Shaping a nanobody against an antibiotic biosynthesis monooxygenase

The target is an antibiotic biosynthesis monooxygenase from Actinomycetes, with this sequence: MSIVLLVEYTPLEGKKDELLEALTSGAAAVHAEAGCEKYAFHSTKEKVYLIESWADKDALEAHANGEPIKALRAATQDLLAEQASITPLRPAPSGDPQKGTI

The starting nanobody, numbered straight along its chain like the target, is: DVQLQASGGGSVQAGGSLRLSCVASQNISDFLALGWYRQVPGSQRERVALIFLSYIAYAGSVEGRFTISRDNAKNSIYLQMNNLKPEDSAVYYCRAQDTDEYWGQGTQVTVSS

Modelled complex:
Amino acid sequence: MSIVLLVEYTPLEGKKDELLEALTSGAAAVHAEAGCEKYAFHSTKEKVYLIESWADKDALEAHANGEPIKALRAATQDLLAEQASITPLRPAPSGDPQKGTI
Amino acid sequence: DVQLQASGGGSVQAGGSLRLSCVASQNISDFLALGWYRQVPGSQRERVALIFLSYIAYAGSVEGRFTISRDNAKNSIYLQMNNLKPEDSAVYYCRAQDTDEYWGQGTQVTVSS
Repeated sequence: MSIVLLVEYTPLEGKKDELLEALTSGAAAVHAEAGCEKYAFHSTKEKVYLIESWADKDALEAHANGEPIKALRAATQDLLAEQASITPLRPAPSGDPQKGTI
Repeated sequence: DVQLQASGGGSVQAGGSLRLSCVASQNISDFLALGWYRQVPGSQRERVALIFLSYIAYAGSVEGRFTISRDNAKNSIYLQMNNLKPEDSAVYYCRAQDTDEYWGQGTQVTVSS
């Protein structure tokens, strides 16, 4: 079914706001990709987080090899202290389908 | 419960080659991510190579020298390491990930000058 990912970005010291701006400026291109159900950035003082949901493995695979993400990698490669951490998540639907599912 | 068994490490002179293997106890097609990491004492594990679905990426320090591959029929992940350098010396760990992550026990690679 849907594939949900939690992505953690660790910016270089002093680069968190620049990283967040670079990542968010590319979001509309990702939202336009087939099968993109959610692609939403969040941050703490020190890190940037992305929660994404894709309709199936084929949609996620097309995204992983697509031009929007290639542009984002190029725009952010010099802003990261390390490679992004990706954690796939198992949905646990509950209550209202809109509010209890990503 | 998934188990990963890493092998193929050893000692080699600089410029040499090694091929690491990692056998999984279940179909590796079930995972979203497959990879190789390495660690020297006192440092954090470093991602060396990644297969994320069909996307493949390498650490800059090994790009062009290392090749990650998979054989779904053998439930195996490989790392071909060519033109080895002393700085490649480390314990190498395979990793498989879906909603959980699983690690191999590690295999030592030692490159002498």

Every structure and outcome here is computed, with binding judged from models of the complex rather than measured.

We begin with two swaps in the nanobody: glycine in place of Ser54 in CDR2, and leucine in place of Thr99 in CDR3. The serine hydrogen-bonds to the target's Glu61 and Asn65, while the threonine rests against the target's Leu89 and Arg90, hydrogen-bonding to the arginine. Predicted binding is essentially unchanged, so we keep the starting design. Leucine covers the same partners and glycine only grazes Asn65. New contacts elsewhere, including a hydrogen bond from the binder's Ser29 backbone to the target's Lys57, may offset the lost bonds.

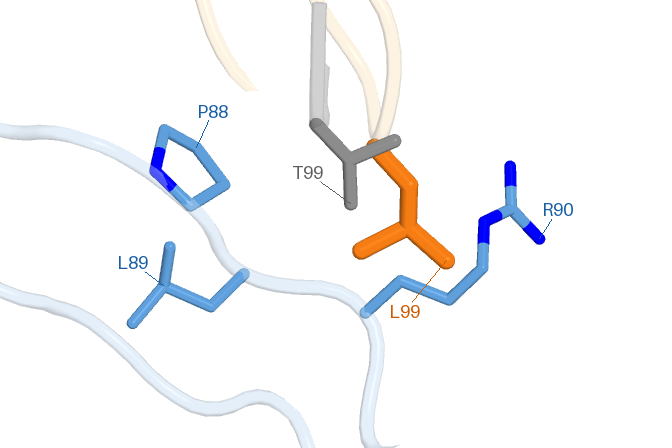
Leucine in place of Thr99 near Pro88, Leu89 and Arg90, with the old side chain gray, the new one orange and target residues blue. Dashes in these pictures mark polar contacts in a single prediction; a bond that most other predictions lack is treated as absent in the text.

Next comes glycine in place of Phe52, a CDR2 residue whose ring lies against the target's Leu5, Leu60 and Ile86. The swap is predicted to be strongly deleterious. The model finds no convincing placement for the nanobody, probably because nothing now fills that hydrophobic patch.

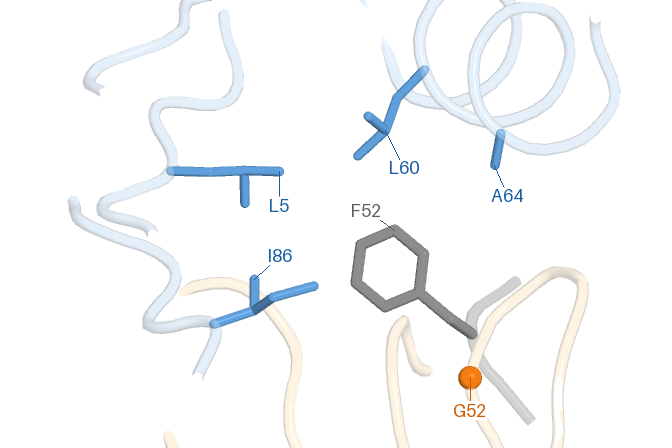
Glycine in place of Phe52, with the target's Leu5, Leu60, Ala64 and Ile86.

Now we put arginine in place of Phe52, facing the same nonpolar residues. This is computed to be highly unfavorable, and the binding geometry is again uncertain. Arginine has bulk, but it likely brings a charge where there is little to replace the surrounding water.

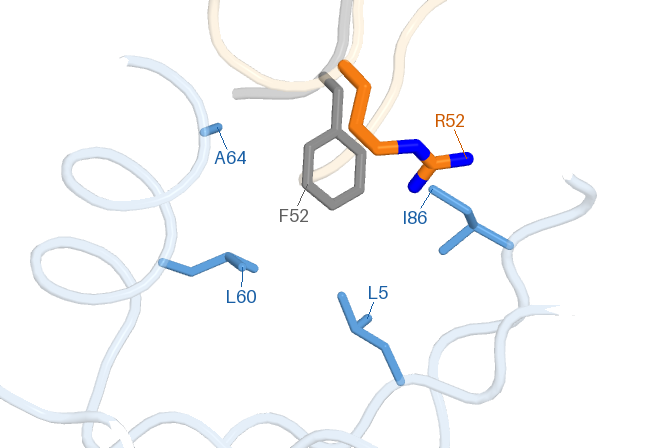
Arginine in place of Phe52, beside the target's Leu5, Leu60, Ala64 and Ile86.

This round pairs asparagine in place of Ser54 with aspartate in place of Thr99, changing the hydrogen-bond partners of the target's Glu61, Asn65 and Arg90. The pair is inferior by the score. With no reliable model of the complex, we cannot trace the loss to either swap.

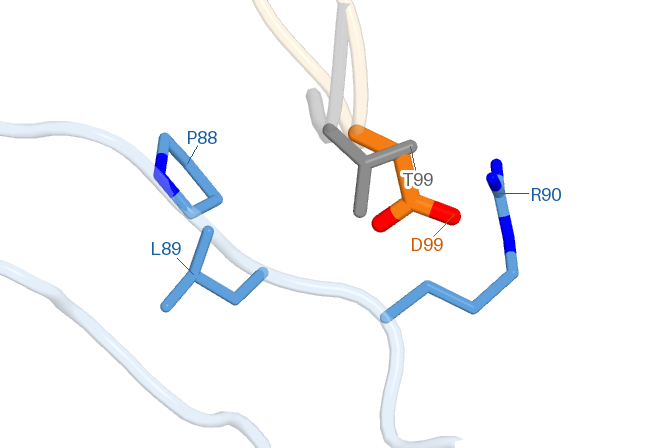
Aspartate in place of Thr99, overlaid on the earlier design's pose near the target's Pro88, Leu89 and Arg90.

Take tyrosine in place of Thr99, the residue that meets the target's Leu89 and Arg90. Predicted binding is improved, and this becomes the best design so far. Tyrosine gives up the hydrogen bond but spreads across the target's Pro88, Leu89 and Arg90, while the binder's Tyr55 picks up the target's Ala64. A flat ring stacks well against proline and arginine, so broader packing is the likely benefit.

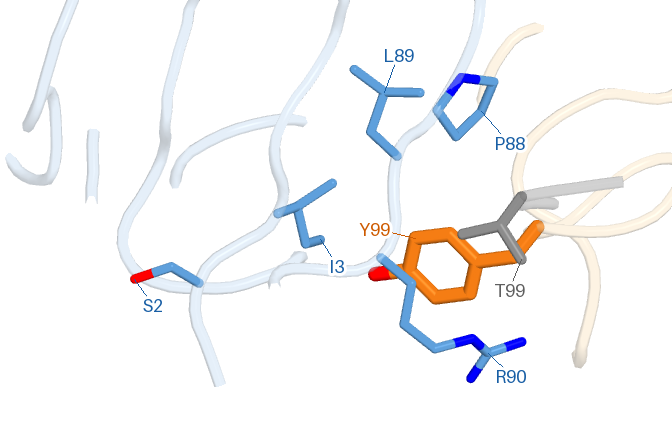
Tyrosine in place of Thr99, with target residues including Pro88, Leu89 and Arg90.

From that design, we try aspartate in place of Tyr99, whose ring spans the target's Pro88 through Arg90. Predicted binding is sharply reduced. Aspartate does form a salt bridge with Arg90, but it loses Pro88 and Leu89. An ion pair apparently cannot pay for that much packing.

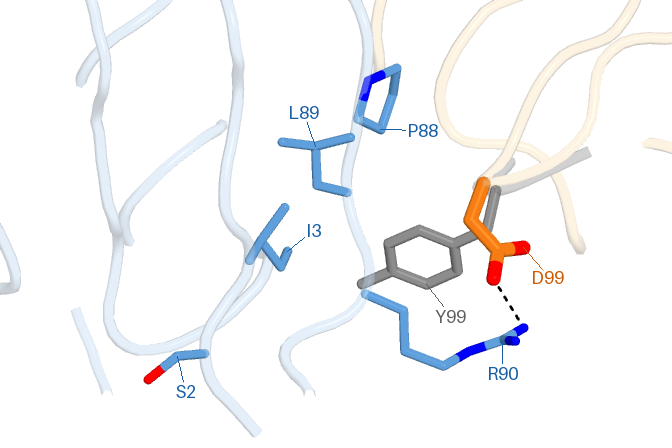
Aspartate in place of Tyr99, near the target's Pro88, Leu89 and Arg90.

What about serine in place of Tyr99, along the same stretch of target? It is computed to be unfavorable. Serine hydrogen-bonds to the target's Arg90, and the binder's Asp100 adds a salt bridge there, yet Pro88 and Leu89 lose this partner. Again, coverage seems to count for more than polar bonds, and Tyr99 stays.

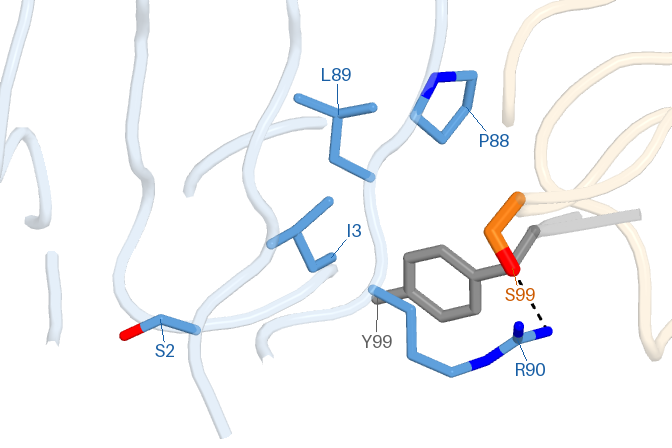
Serine in place of Tyr99, near the target's Pro88, Leu89 and Arg90.

Now consider lysine in place of Leu32 in CDR1, together with arginine in place of Tyr55 in CDR2. The leucine touches the target's Lys57 and Pro88. The tyrosine lies against the target's Ala64 and Arg73, with a hydrogen bond to the latter. The combination is far inferior by the score and yields no dependable docking. Each swap brings a positive charge toward a positive target residue, so either could be responsible.

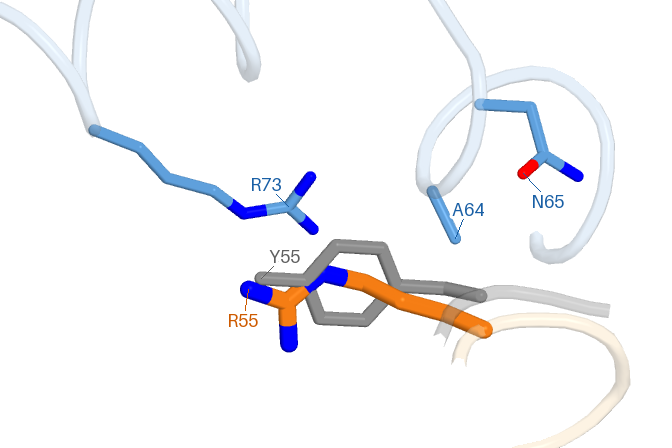
Arginine in place of Tyr55, with the target's Ala64, Asn65 and Arg73.

Here is arginine in place of Tyr55 by itself, replacing the ring beside the target's Ala64 and Arg73. It is predicted to be severely deleterious, and the complex remains poorly defined. This swap alone is enough for a large loss, plausibly through repulsion from Arg73.

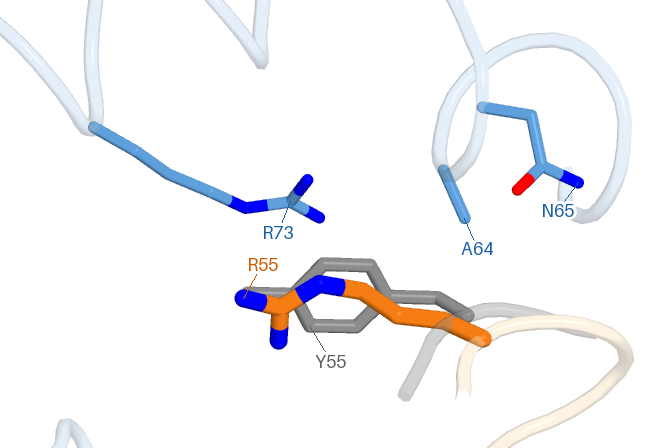
The single swap of arginine in place of Tyr55, by the target's Ala64, Asn65 and Arg73.

We move to CDR3 for isoleucine in place of Asp98, which only brushes the target's Pro88. Predicted binding is greatly reduced. Isoleucine makes the same faint contact, so the contacts do not explain the drop.

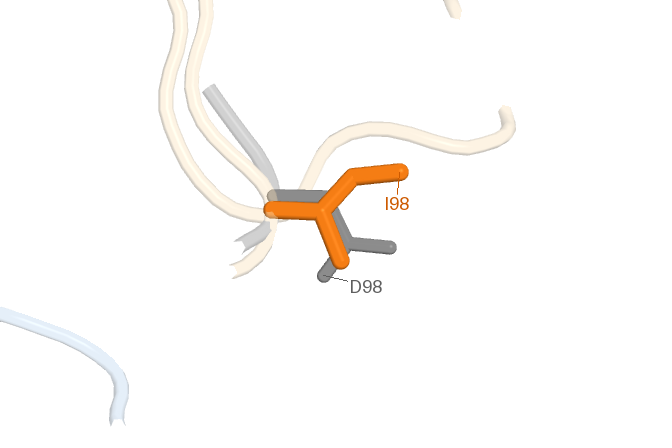
Isoleucine in place of Asp98, with no target residue close enough to draw.

The next round puts valine in place of Leu32, which sits against the target's Lys57 and Pro88. Valine is inferior by the score. It loses Lys57 and scarcely reaches Pro88, suggesting that a hydrophobic side chain here also needs leucine's length.

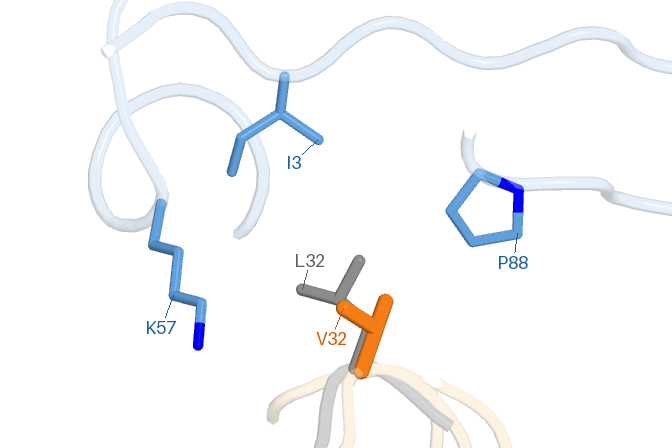
Valine in place of Leu32, with the target's Ile3, Lys57 and Pro88.

Back in CDR2, we test aspartate in place of Ser54, the hydrogen-bond partner of the target's Glu61 and Asn65. The change is computed to be unfavorable. Aspartate still touches Glu61, but the hydrogen bonds are gone, and the neighboring negative charges probably repel.

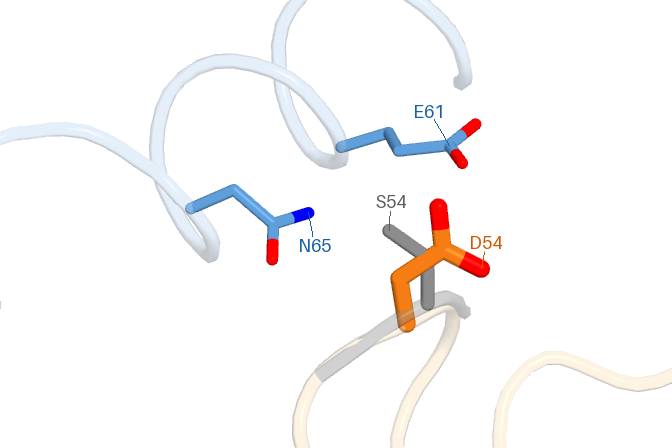
Aspartate in place of Ser54, beside the target's Glu61 and Asn65.

One position earlier, we put serine in place of Leu53, which leans on the target's helix at Leu60 and Glu61. Predicted binding is markedly reduced. Serine hardly meets Glu61, and its binder neighbors suffer too: Ser54 loses its hydrogen bond to Glu61, and Tyr55 loses both its contact with the target's Ala64 and its bond to Arg73. Leucine seems to seat the whole loop.

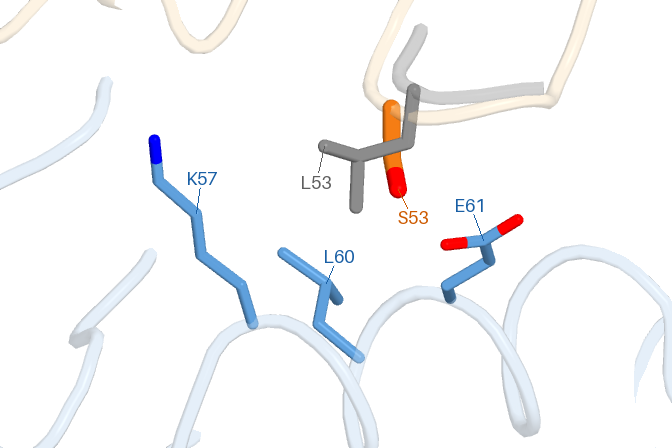
Serine in place of Leu53, with the target's Lys57, Leu60 and Glu61.

Then come arginine in place of Leu32 and asparagine in place of Tyr99. The leucine contacts the target's Lys57 and Pro88, and the tyrosine covers Pro88 through Arg90. Together the swaps are predicted to be strongly deleterious, leaving no trustworthy pose. Charge near Lys57 and the missing ring are both plausible causes, and we cannot separate them.

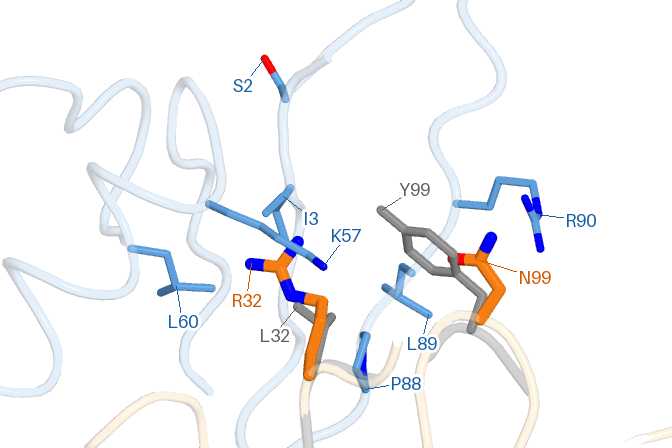
Arginine in place of Leu32 and asparagine in place of Tyr99, overlaid on the earlier design's pose near the target's Lys57, Pro88, Leu89 and Arg90.

This round combines tyrosine in place of Asp98 with glycine in place of Asp100, both in CDR3. Asp98 just skims the target's Pro88, and Asp100 has no consistent partner. The result is superior by the score, and both swaps enter the best design so far. Tyr98 settles against the target's Lys57 and Pro88, Gly100 makes no lasting contact, and the binder's Ser54 gains a backbone hydrogen bond to the target's Glu61. The ring may reach surface that isoleucine could not, but glycine's flexibility or the removal of negative charge could also contribute.

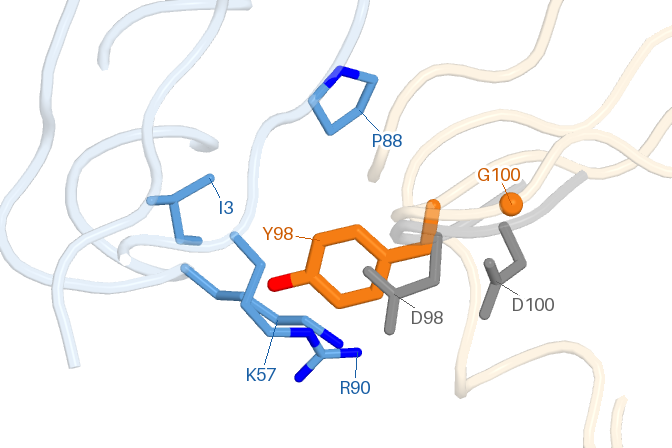
Tyrosine in place of Asp98 and glycine in place of Asp100, with the target's Ile3, Lys57, Pro88 and Arg90.

On this background, we try histidine in place of Phe52 and aspartate in place of Ser54. The phenylalanine now rests on the target's Leu60 and Ala64, and the serine bonds to the target's Glu61 and Asn65. The pair is computed to be very unfavorable. The nanobody shifts, with histidine moving onto the target's Leu5 and Ile86 and aspartate only grazing Asn65. The binder's framework Arg47 trades the target's Gln83 for a salt bridge with Glu82. Aspartate was already costly alone, and a more polar ring may add to the loss.

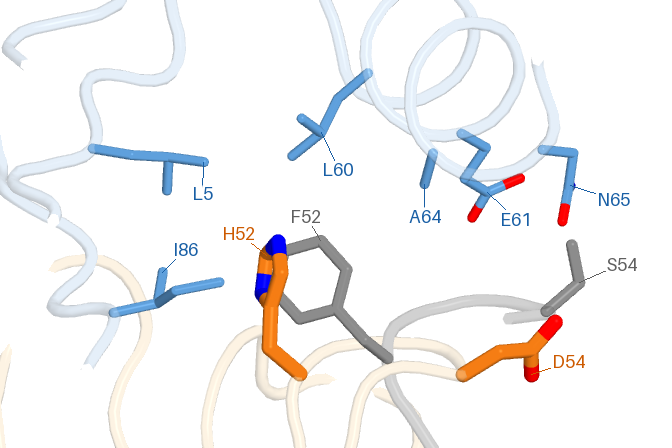
Histidine in place of Phe52 and aspartate in place of Ser54, among target residues including Leu60, Glu61, Ala64 and Asn65.

Now take alanine in place of Leu53, the side chain against the target's Leu60 and Glu61. Alanine is far inferior by the score. It keeps only Glu61, and although other contacts rearrange, the binder's Leu32 and Tyr98 both lose the target's Lys57, and Ser54 loses its backbone bond. Since nonpolar alanine fares as poorly as serine did, size likely matters here.

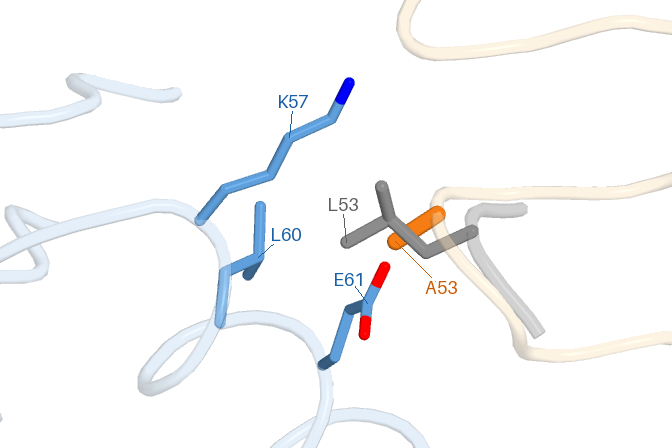
Alanine in place of Leu53, with the target's Lys57, Leu60 and Glu61.

We next pair lysine in place of Ser54 with histidine in place of Tyr55. The serine engages the target's Glu61 and Asn65, and the tyrosine its Ala64 and Arg73. Predicted binding is heavily reduced, and the model cannot place the nanobody with confidence. Lysine might complement Glu61 in charge yet be too long to fit, though histidine's part is unknown.

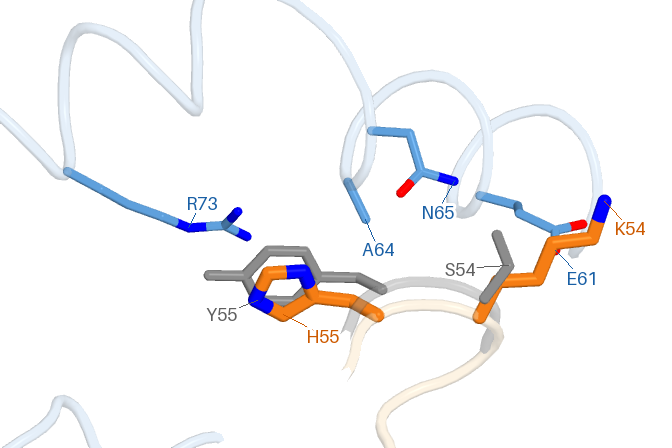
Lysine in place of Ser54 and histidine in place of Tyr55, with the target's Glu61, Ala64, Asn65 and Arg73.

Consider alanine in place of Tyr55, removing the ring that meets the target's Ala64 and hydrogen-bonds to Arg73. The swap is predicted to be neutral, so tyrosine stays. Alanine keeps Ala64 and lets go of Arg73. The ring thus appears dispensable, which suggests that arginine's earlier cost came from what it added.

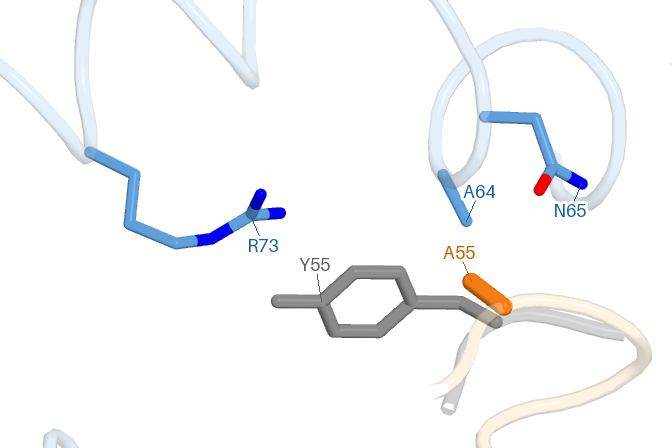
Alanine in place of Tyr55, near the target's Ala64, Asn65 and Arg73.

The best design overall carries tyrosine in place of Asp98, tyrosine in place of Thr99 and glycine in place of Asp100. Its predicted binding is greatly improved over the start, with moderate confidence in the modelled interface. Its sequence is: DVQLQASGGGSVQAGGSLRLSCVASQNISDFLALGWYRQVPGSQRERVALIFLSYIAYAGSVEGRFTISRDNAKNSIYLQMNNLKPEDSAVYYCRAQYYGEYWGQGTQVTVSS

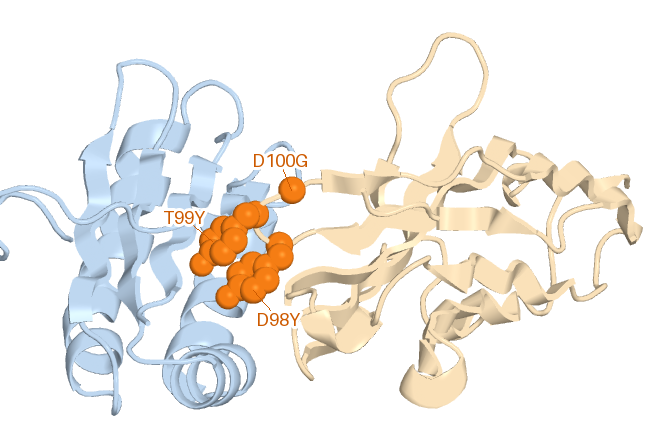
The final complex, with the target pale blue, the binder pale orange and side chains that differ from the start as orange spheres.

So what does this target want? Above all, the predictions favor broad packing. In CDR2, that means a hydrophobic ring at position 52 and a leucine-sized side chain at 53, against the target's helix around Leu60. In CDR3, they favor tyrosine at 99 across the target's Pro88, Leu89 and Arg90, and tyrosine at 98 against Lys57 and Pro88, the latter tested only alongside Gly100. Leucine at binder position 32 supports that same patch.

Beside the target's Glu61 and Asn65, the predictions favor a small, uncharged residue at binder position 54, while position 55 accepts tyrosine or alanine. The binder's Arg47 and Gln97 hydrogen-bond to the target's Gln83 and Ile86 backbone, respectively, but neither was varied. The models argue against shrinking binder positions 32, 52 or 53, putting charge at 52 or isoleucine at 98, placing like charges beside the target's Glu61 or Arg73, and trading the ring at 99 for a polar bond to Arg90.